User: What chemical problem does this site on the Wallemia mellicola acyltransferase pose for a 63-residue minibinder?

Target: MSLSYAEYHDERQLSDIMDLIDSELSEPYINMTYRYFLHTWPQLTFLAYDHTKAVGVVVCKQERHKSGLMRGYIAMLSVRSEYRKKGIATKLVRMAIDEMISTGAEEIILETEVDNNTSIAFYKRLGFMREKRLYRFYMNGKDAYRLCLPVSPNEDAYT

Starting binder: RRERQRYLFMDSDDDVSLYRVDDDGRLRSVPIDDDETRRFRRLARRFPRRGPILALAILYRER

The two are predicted to dock like this:
């Protein structure tokens, strides 16, 4: 196993990204959902490879929120089941967080199902905190938690 | 007055944005005023969310 990580840079990677994400879903996203993120913020999508095989992906966006804050957003994260528990998801999310901070993010958010304790615990270990609960956020009627990672201007000053 | 295909996106805060696809295949934002924003938000809320954003293909009449 020879893991490597790279930014999204080639539209031919789109099918790999869709395969990675859609395999984790009860219903696949439509193509334009992927293109919205990948065409607008290609630098905020990172892939993990085992040689030439795409085994993980994180898809993000960043834009100024109406509150005035520059807001990063983690839209999608997937690692193939046979590649889990190897730190791949942690590395992917860390790369995304670092890039969003380097381009001025003042907070980073995501949504996850309130019942997804594995996801909640994973992001809490990365410093995310529960911000609020979104009522019936998903198509199946389930609520989401919004998790938030606040970004300080000098993170080293808070250690 | 022409109708053009556009893409309407609504995020988890119900903020809407409108995009077009230019000749090179890239998404470009289309400015919308406050009245259009309210109308598009109402339209988008009629649809179930299936992912990290709601995405709709619409016909948009330019003024």
């Amino acid at each position: 196993m020879s893991l490597s990580y790279a930014e999204y840079h080639d539209e031919r990677q789109l099918s790999d990204i869709m395969d990675l994400i859609d395999s984790e879903l009860s219903e696949p996203y439509i193509n334009m959902t992927y293109r919205y993120f990948l065409h607008t913020w290609p630098q905020l999508t990172f892939l993990a490879y085992d040689h030439t095989k795409a085994v993980g992906v994180v898809v993000c966006k960043q834009e100024r929120h109406k509150s005035g804050l520059m807001r990063g957003y983690i839209a999608m994260l997937s690692v193939r089941s046979e590649y889990r528990k190897k730190g791949i998801a942690t590395k992917l999310v860390r790369m995304a967080i670092d890039e969003m901070i380097s381009t001025g993010a003042e907070e980073i958010i995501l949504e996850t199902e309130v019942d997804n304790n594995t996801s909640i615990a994973f992001y809490k270990r990365l410093g995310f905190m529960r911000e609020k609960r979104l009522y019936r956020f998903y198509m199946n009627g389930k609520d989401a938690y919004r998790l938030c990672l606040p970004v300080s201007p000098n993170e080293d000053a808070y250690t | 007055r022409r109708e053009r295909q556009r893409y309407l996106f609504m995020d988890s805060d119900d903020d809407v944005s409108l995009y077009r696809v230019d000749d090179d295949g890239r998404l470009r934002s289309v400015p919308i005023d406050d009245d259009e924003t309210r109308r598009f938000r109402r339209l988008a809320r009629r649809f179930p969310r299936r992912g990290p954003i709601l995405a709709l293909a619409i016909l948009y009449r330019e003024r």

Reply: The site mixes aromatic and methionine side chains with charged ones, so a binder must cover greasy surface while accommodating nearby charges. All structures and binding changes here are computed, not measured. Each trial is compared with the parent, the best design so far.

User: Is the interaction likely to be reinforced by p.Arg50Gln in the binder?

Reply: No, likely badly undermined. Loop residue Arg50 lies against target Met139, and with glutamine no reliable binding mode emerges. Arginine's reach or charge may be needed.

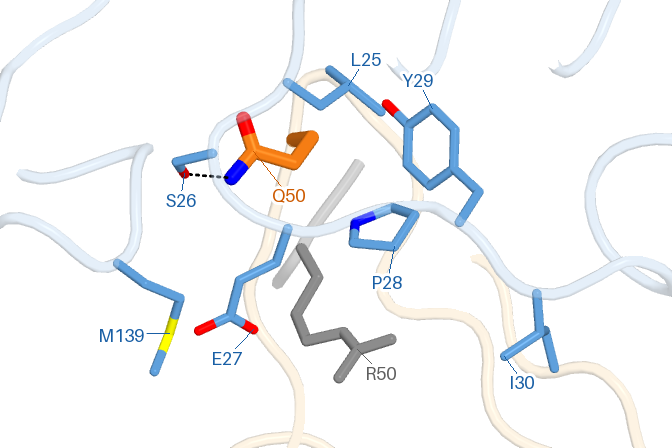
Close-up of p.Arg50Gln, old side chain gray and new orange, with target residues including Glu27 and Met139 in blue. Each close-up shows one of several predicted models, with close polar atoms joined by dashes; a bond that most other predictions lack is treated as absent in the text.

User: How should p.Tyr7Val + p.Arg49Met + p.Arg50Ile rank against the parent?

Reply: Far below it in predicted binding. The original residues touch target Met32, Phe137 and Met139, respectively. The variant cannot be placed confidently, and no single substitution can be blamed.

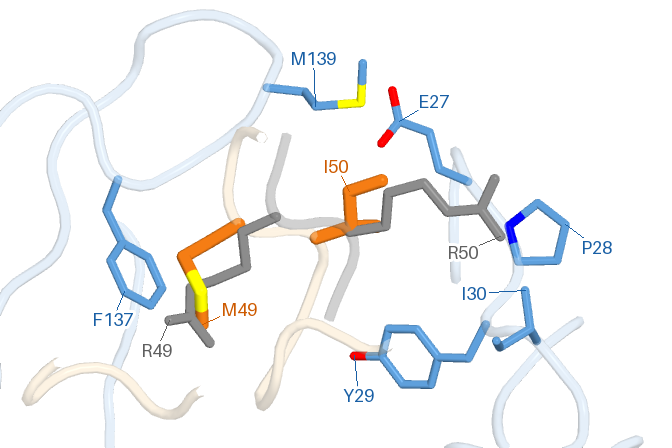
Substitutions p.Arg49Met + p.Arg50Ile, with target Phe137 and Met139.

User: Does p.Ser12Val + p.Asp15Lys + p.Ala55Trp lose affinity?

Reply: Yes, a large loss is predicted. In the parent, Ser12 hydrogen-bonds to target Glu111 and Arg146, Asp15 pairs with target Lys66, and Ala55 grazes target Ile30 and Thr33. The variant's placement is uncertain; charge repulsion or crowding could contribute.

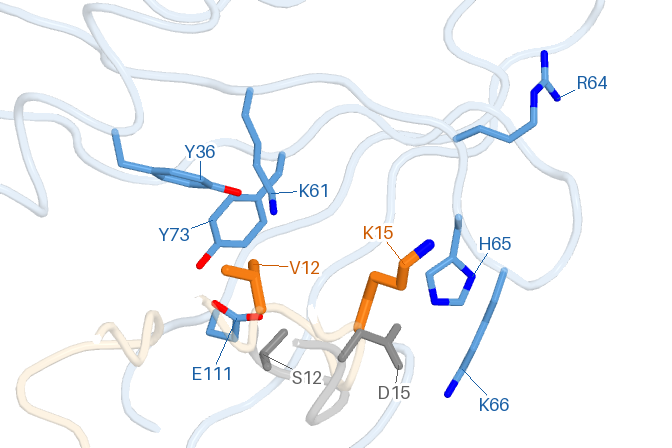
Substitutions p.Ser12Val + p.Asp15Lys laid onto the parent's pose, with target Lys66 and Glu111.

User: True or false: p.Pro52Leu would outperform the parent.

Reply: False, it is expected to underperform severely. Loop residue Pro52 nestles among target Tyr29, Phe37, Tyr73, Ala75 and Met76, its backbone hydrogen-bonding to Tyr73. Leucine yields no dependable complex, suggesting that this pocket suits a compact ring.

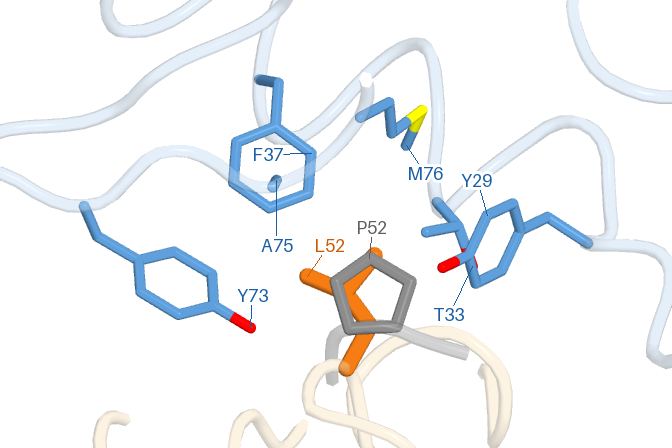
Substitution p.Pro52Leu, with target Tyr29, Phe37 and Tyr73.

User: Does p.Ser12Ala + p.Asp15Glu + p.Ile53Val leave binding intact?

Reply: Yes, and predicted binding improves, making this the parent. Ala12 gives up serine's hydrogen bonds but stays against target Phe137. Glu15 keeps the salt bridge to target Lys66, and Val53 still meets target Tyr36 and Phe37. These contacts neither explain the gain nor single out a substitution.

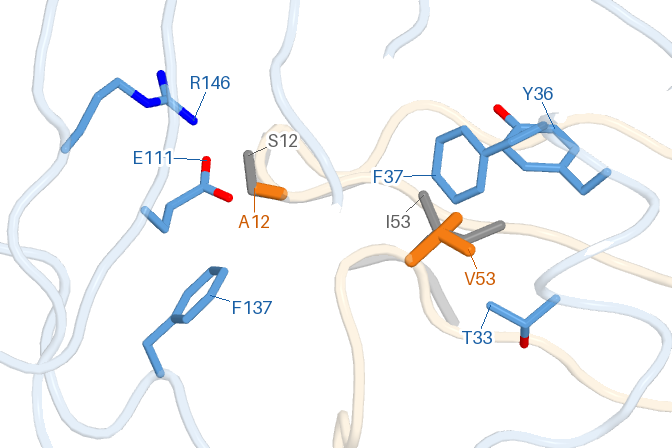
Substitutions p.Ser12Ala + p.Ile53Val, with target Tyr36, Phe37 and Phe137.

User: Is p.Arg26Lys + p.Leu27Arg + p.Arg49Trp likely to reinforce the interaction?

Reply: No, it likely undermines it greatly. In the parent, Arg26 brushes target His39, Leu27 rests on target Met32, Arg35 and Tyr36, and Arg49 meets target Phe137. No convincing arrangement remains. Putting a charge in leucine's place is one possible cause.

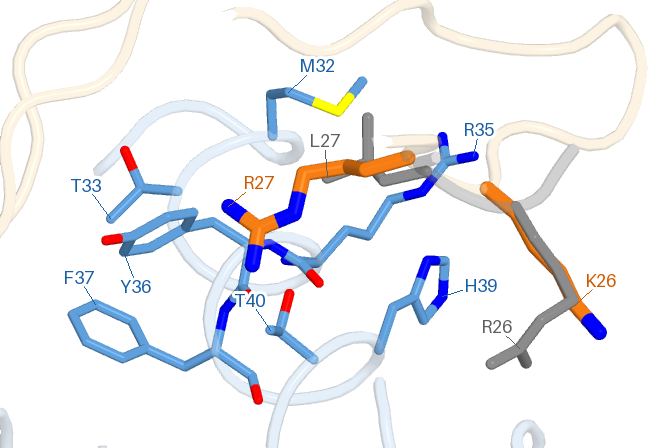
Substitutions p.Arg26Lys + p.Leu27Arg laid onto the parent's pose, with target Arg35 and His39.

User: Where should p.Leu27Ser rank?

Reply: Far below the parent, by prediction. Strand residue Leu27 covers the target helix and hydrogen-bonds through its backbone to target His39. Serine leaves the docking unresolved, probably because it supplies too little nonpolar surface.

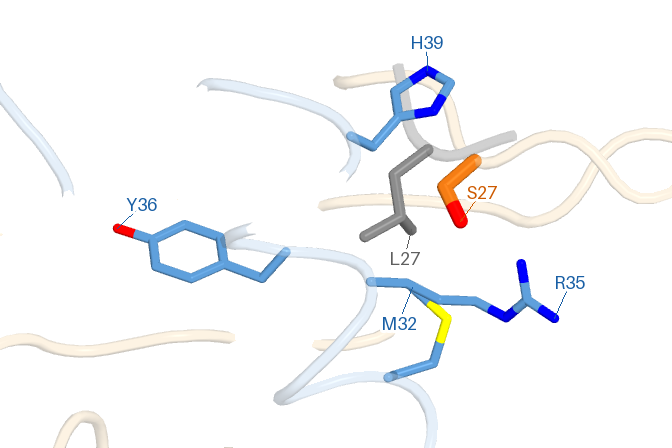
Substitution p.Leu27Ser, with target Met32, Arg35, Tyr36 and His39.

User: Does p.Tyr7Val + p.Asp13Thr + p.Arg50Leu lose affinity?

Reply: Yes, modelled affinity falls steeply. In the parent, Tyr7 touches target Met32, Asp13 forms salt bridges with target Arg71 and Arg146, and Arg50 forms one with target Glu27. The variant has no trustworthy placement. Removing both charges may hurt, though neither is tested alone here.

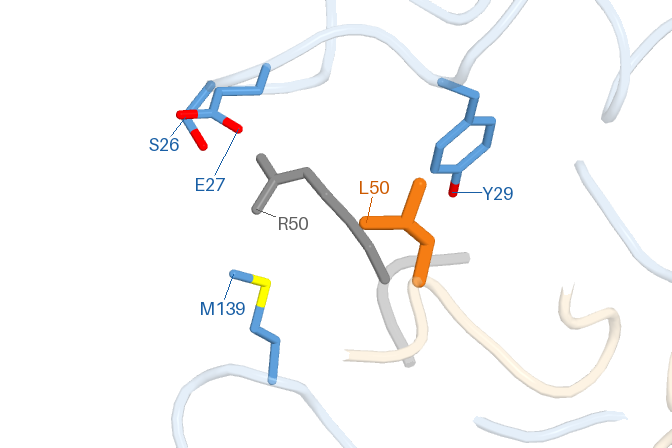
Substitution p.Arg50Leu laid onto the parent's pose, with target Glu27 and Met139.

User: True or false: p.Phe9Tyr would outperform the parent.

Reply: False, it is predicted to fall far short. Phe9, on the first strand, sits against target Met32 and Tyr36. Tyrosine gives no credible pose, so its hydroxyl may be hard to accommodate.

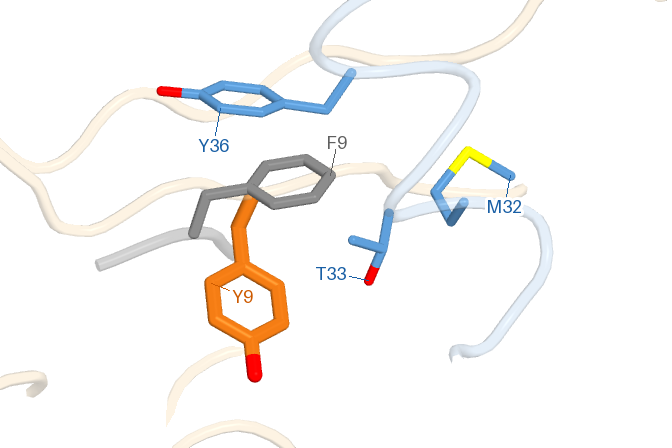
Substitution p.Phe9Tyr laid onto the parent's pose, with target Met32 and Tyr36.

User: Does p.Ala12Ile leave binding intact?

Reply: No, it severely impairs computed binding. Loop residue Ala12 fits against target Phe137, whereas isoleucine leaves the complex ill-defined. A side chain that branches beside the backbone may crowd this spot.

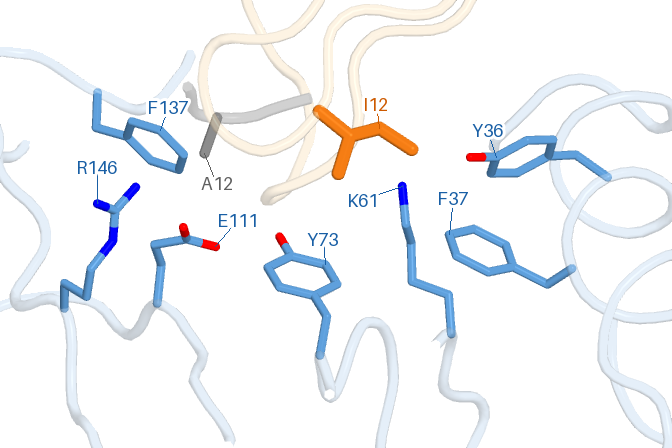
Substitution p.Ala12Ile, with target Glu111, Phe137 and Arg146.

User: Is the interaction likely to be reinforced by p.Glu15Phe?

Reply: No, likely much weakened. On the second strand, Glu15 lies along target Lys66 and pairs with its charge; phenylalanine meets target His65 instead. That contact apparently cannot replace the salt bridge.

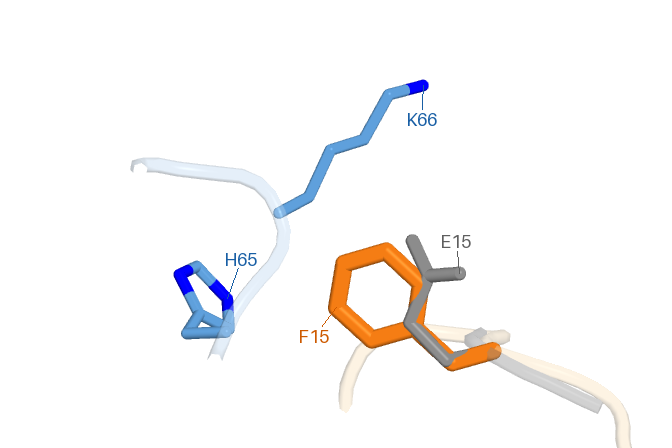
Substitution p.Glu15Phe, with target His65 and Lys66.

User: How should p.Arg6Tyr rank?

Reply: Above the parent in predicted binding, so it is carried forward. Neither residue at this first-strand position touches the target steadily, so contacts do not explain the gain.

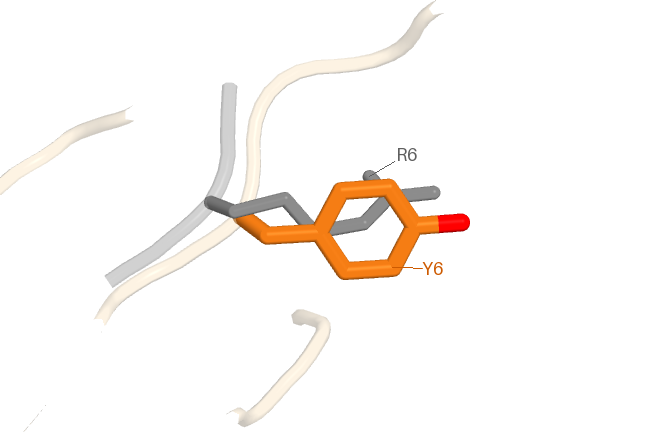
Substitution p.Arg6Tyr, with no target residue close enough to draw.

User: Does p.Phe9Ala lose affinity?

Reply: Yes, the expected loss is large. Alanine keeps contact with target Tyr36 but not Met32. Elsewhere, binder Leu27 loses target Tyr36, binder Ala55 trades target Ile30 for Met32, and binder Val53 gains target Thr33. This rearrangement seems a poor replacement for the ring.

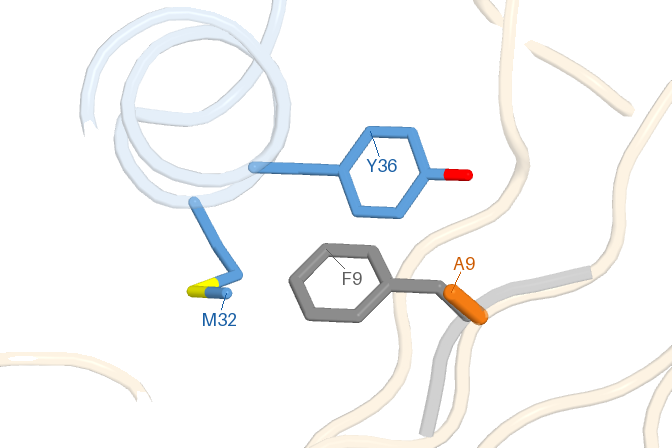
Substitution p.Phe9Ala, with target Met32 and Tyr36.

User: True or false: p.Phe9Leu would outperform the parent.

Reply: False, it is predicted to underperform. Leucine also keeps target Tyr36 and loses Met32. Binder Arg49 gains a backbone hydrogen bond to target Met139, while binder Leu27 loses its bond to target His39. The setback is milder than alanine's, perhaps because leucine partly fills the ring's space.

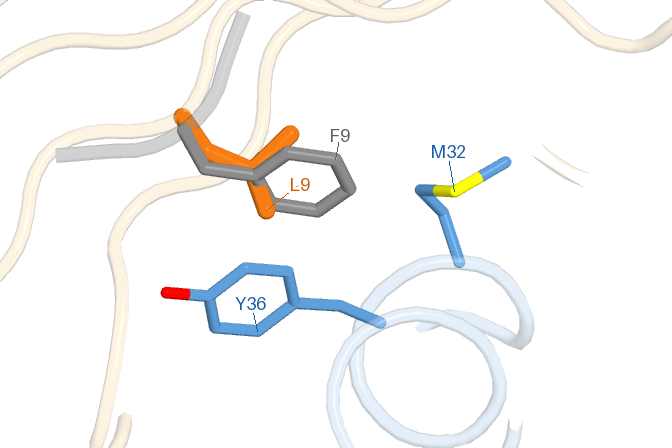
Substitution p.Phe9Leu, with target Met32 and Tyr36.

User: Does p.Gly51Pro leave binding intact?

Reply: Yes, and modelled binding improves, giving a new parent. Glycine only skims target Tyr29; proline hydrogen-bonds to it through the backbone and presses against target Phe137 and Tyr138. Binder Arg50 gains target Tyr29 but loses its Glu27 salt bridge, and binder Pro48 leaves target Met139. Added packing and a stiffer loop plausibly outweigh those losses.

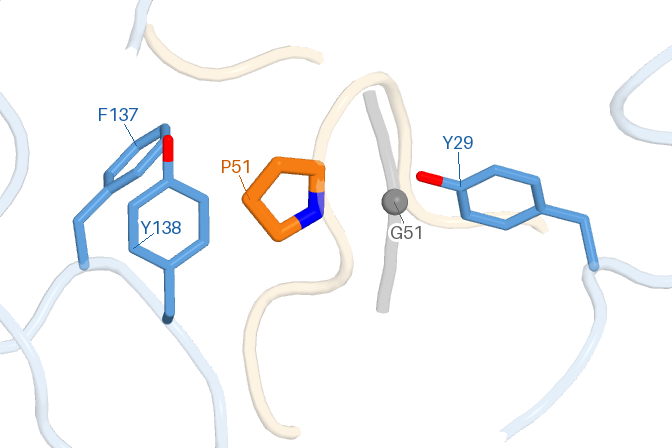
Substitution p.Gly51Pro, with target Tyr29, Phe137 and Tyr138.

User: Is p.Phe9Thr + p.Ala12Met + p.Tyr19Phe likely to reinforce the interaction?

Reply: No, it likely undermines it. Thr9 loses target Met32 while Phe19 gains it, both retaining target Tyr36, and Met12 still touches target Phe137. Binder Asp13 gains packing against target His65, but binder Arg26 loses a hydrogen bond to target His39, and binder Leu27 leaves target Tyr36. Losing Phe9 is a plausible cause, though not isolated here.

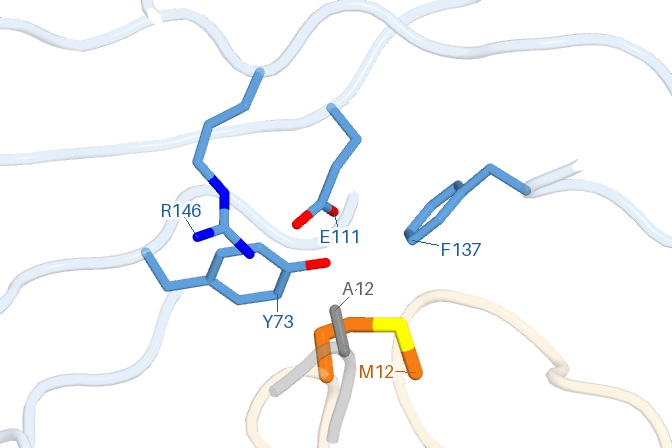
Substitution p.Ala12Met, with target Glu111 and Phe137.

User: Where should p.Tyr7Phe rank?

Reply: Far below the parent in computed binding. Either ring touches target Met32, but binder Phe9 loses that contact, and binder Asp11 loses its salt bridge to target Lys61 along with its unfavorable closeness to Glu63. Binder Ala12, Asp13 and Pro48 gain target Glu111, Lys132 and Met139, respectively. The hydroxyl may help position the strand, though its own contacts do not show how.

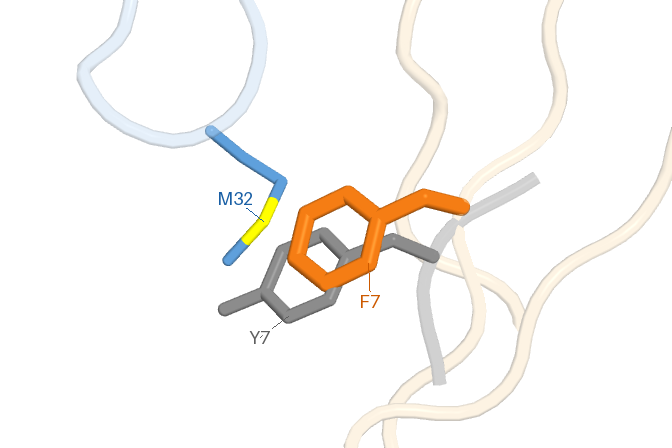
Substitution p.Tyr7Phe, with target Met32.

User: Does p.Arg26Met lose affinity?

Reply: No, it gains predicted affinity and is kept. On the third strand, Arg26 hydrogen-bonds to the backbone of target His39, whereas methionine lies against that residue. Nonpolar contact may suit this spot better.

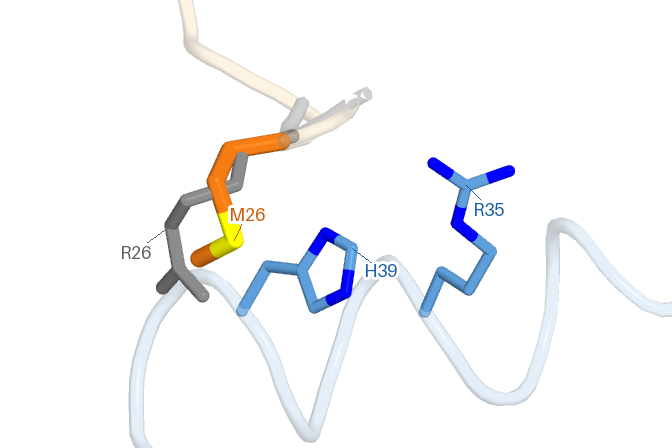
Substitution p.Arg26Met, with target Arg35 and His39.

User: Which design is best overall, and what does this target want?

Reply: The best carries p.Arg6Tyr + p.Ser12Ala + p.Asp15Glu + p.Arg26Met + p.Gly51Pro + p.Ile53Val. It is predicted to bind far better than the start, with a confidently modelled interface.

Final binder: RRERQYYLFMDADDEVSLYRVDDDGMLRSVPIDDDETRRFRRLARRFPRRPPVLALAILYRER

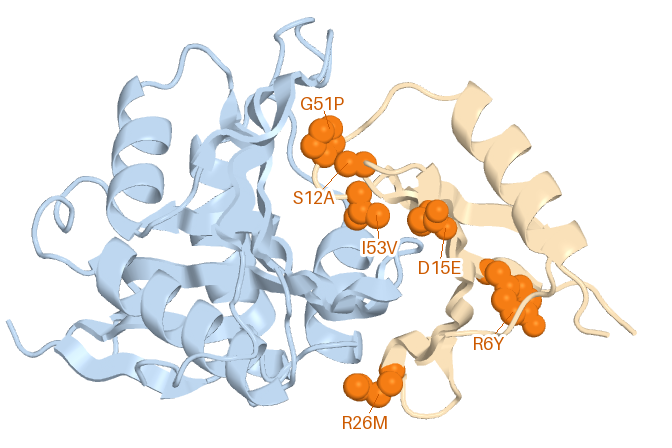
The final complex, target pale blue and binder pale orange, with side chains that differ from the start as orange spheres.

The predictions favor binder Tyr7, Phe9 and Leu27 against the target helix bearing Met32 and Tyr36, with binder Met26 beside target His39. Binder Tyr19 and Val53 also cover that helix. In the binder's loop, they favor Arg50 reaching target Tyr29 and Met139, Pro51 against target Phe137 and Tyr138, and Pro52 in the aromatic pocket.

Acidic residues complete the preferred interface: binder Asp11 pairs with target Lys61, Asp13 with target Arg71 and Arg146, and Glu15 with target Lys66. Small Ala12 is accommodated, and Tyr6 helps without steady contact.

The predictions argue against isoleucine at binder position 12, serine at 27, an aromatic replacement for the acid at 15, and replacing Phe9, Arg50 or Pro52. Even one hydroxyl, added at position 9 or removed at 7, is expected to cost much of the binding.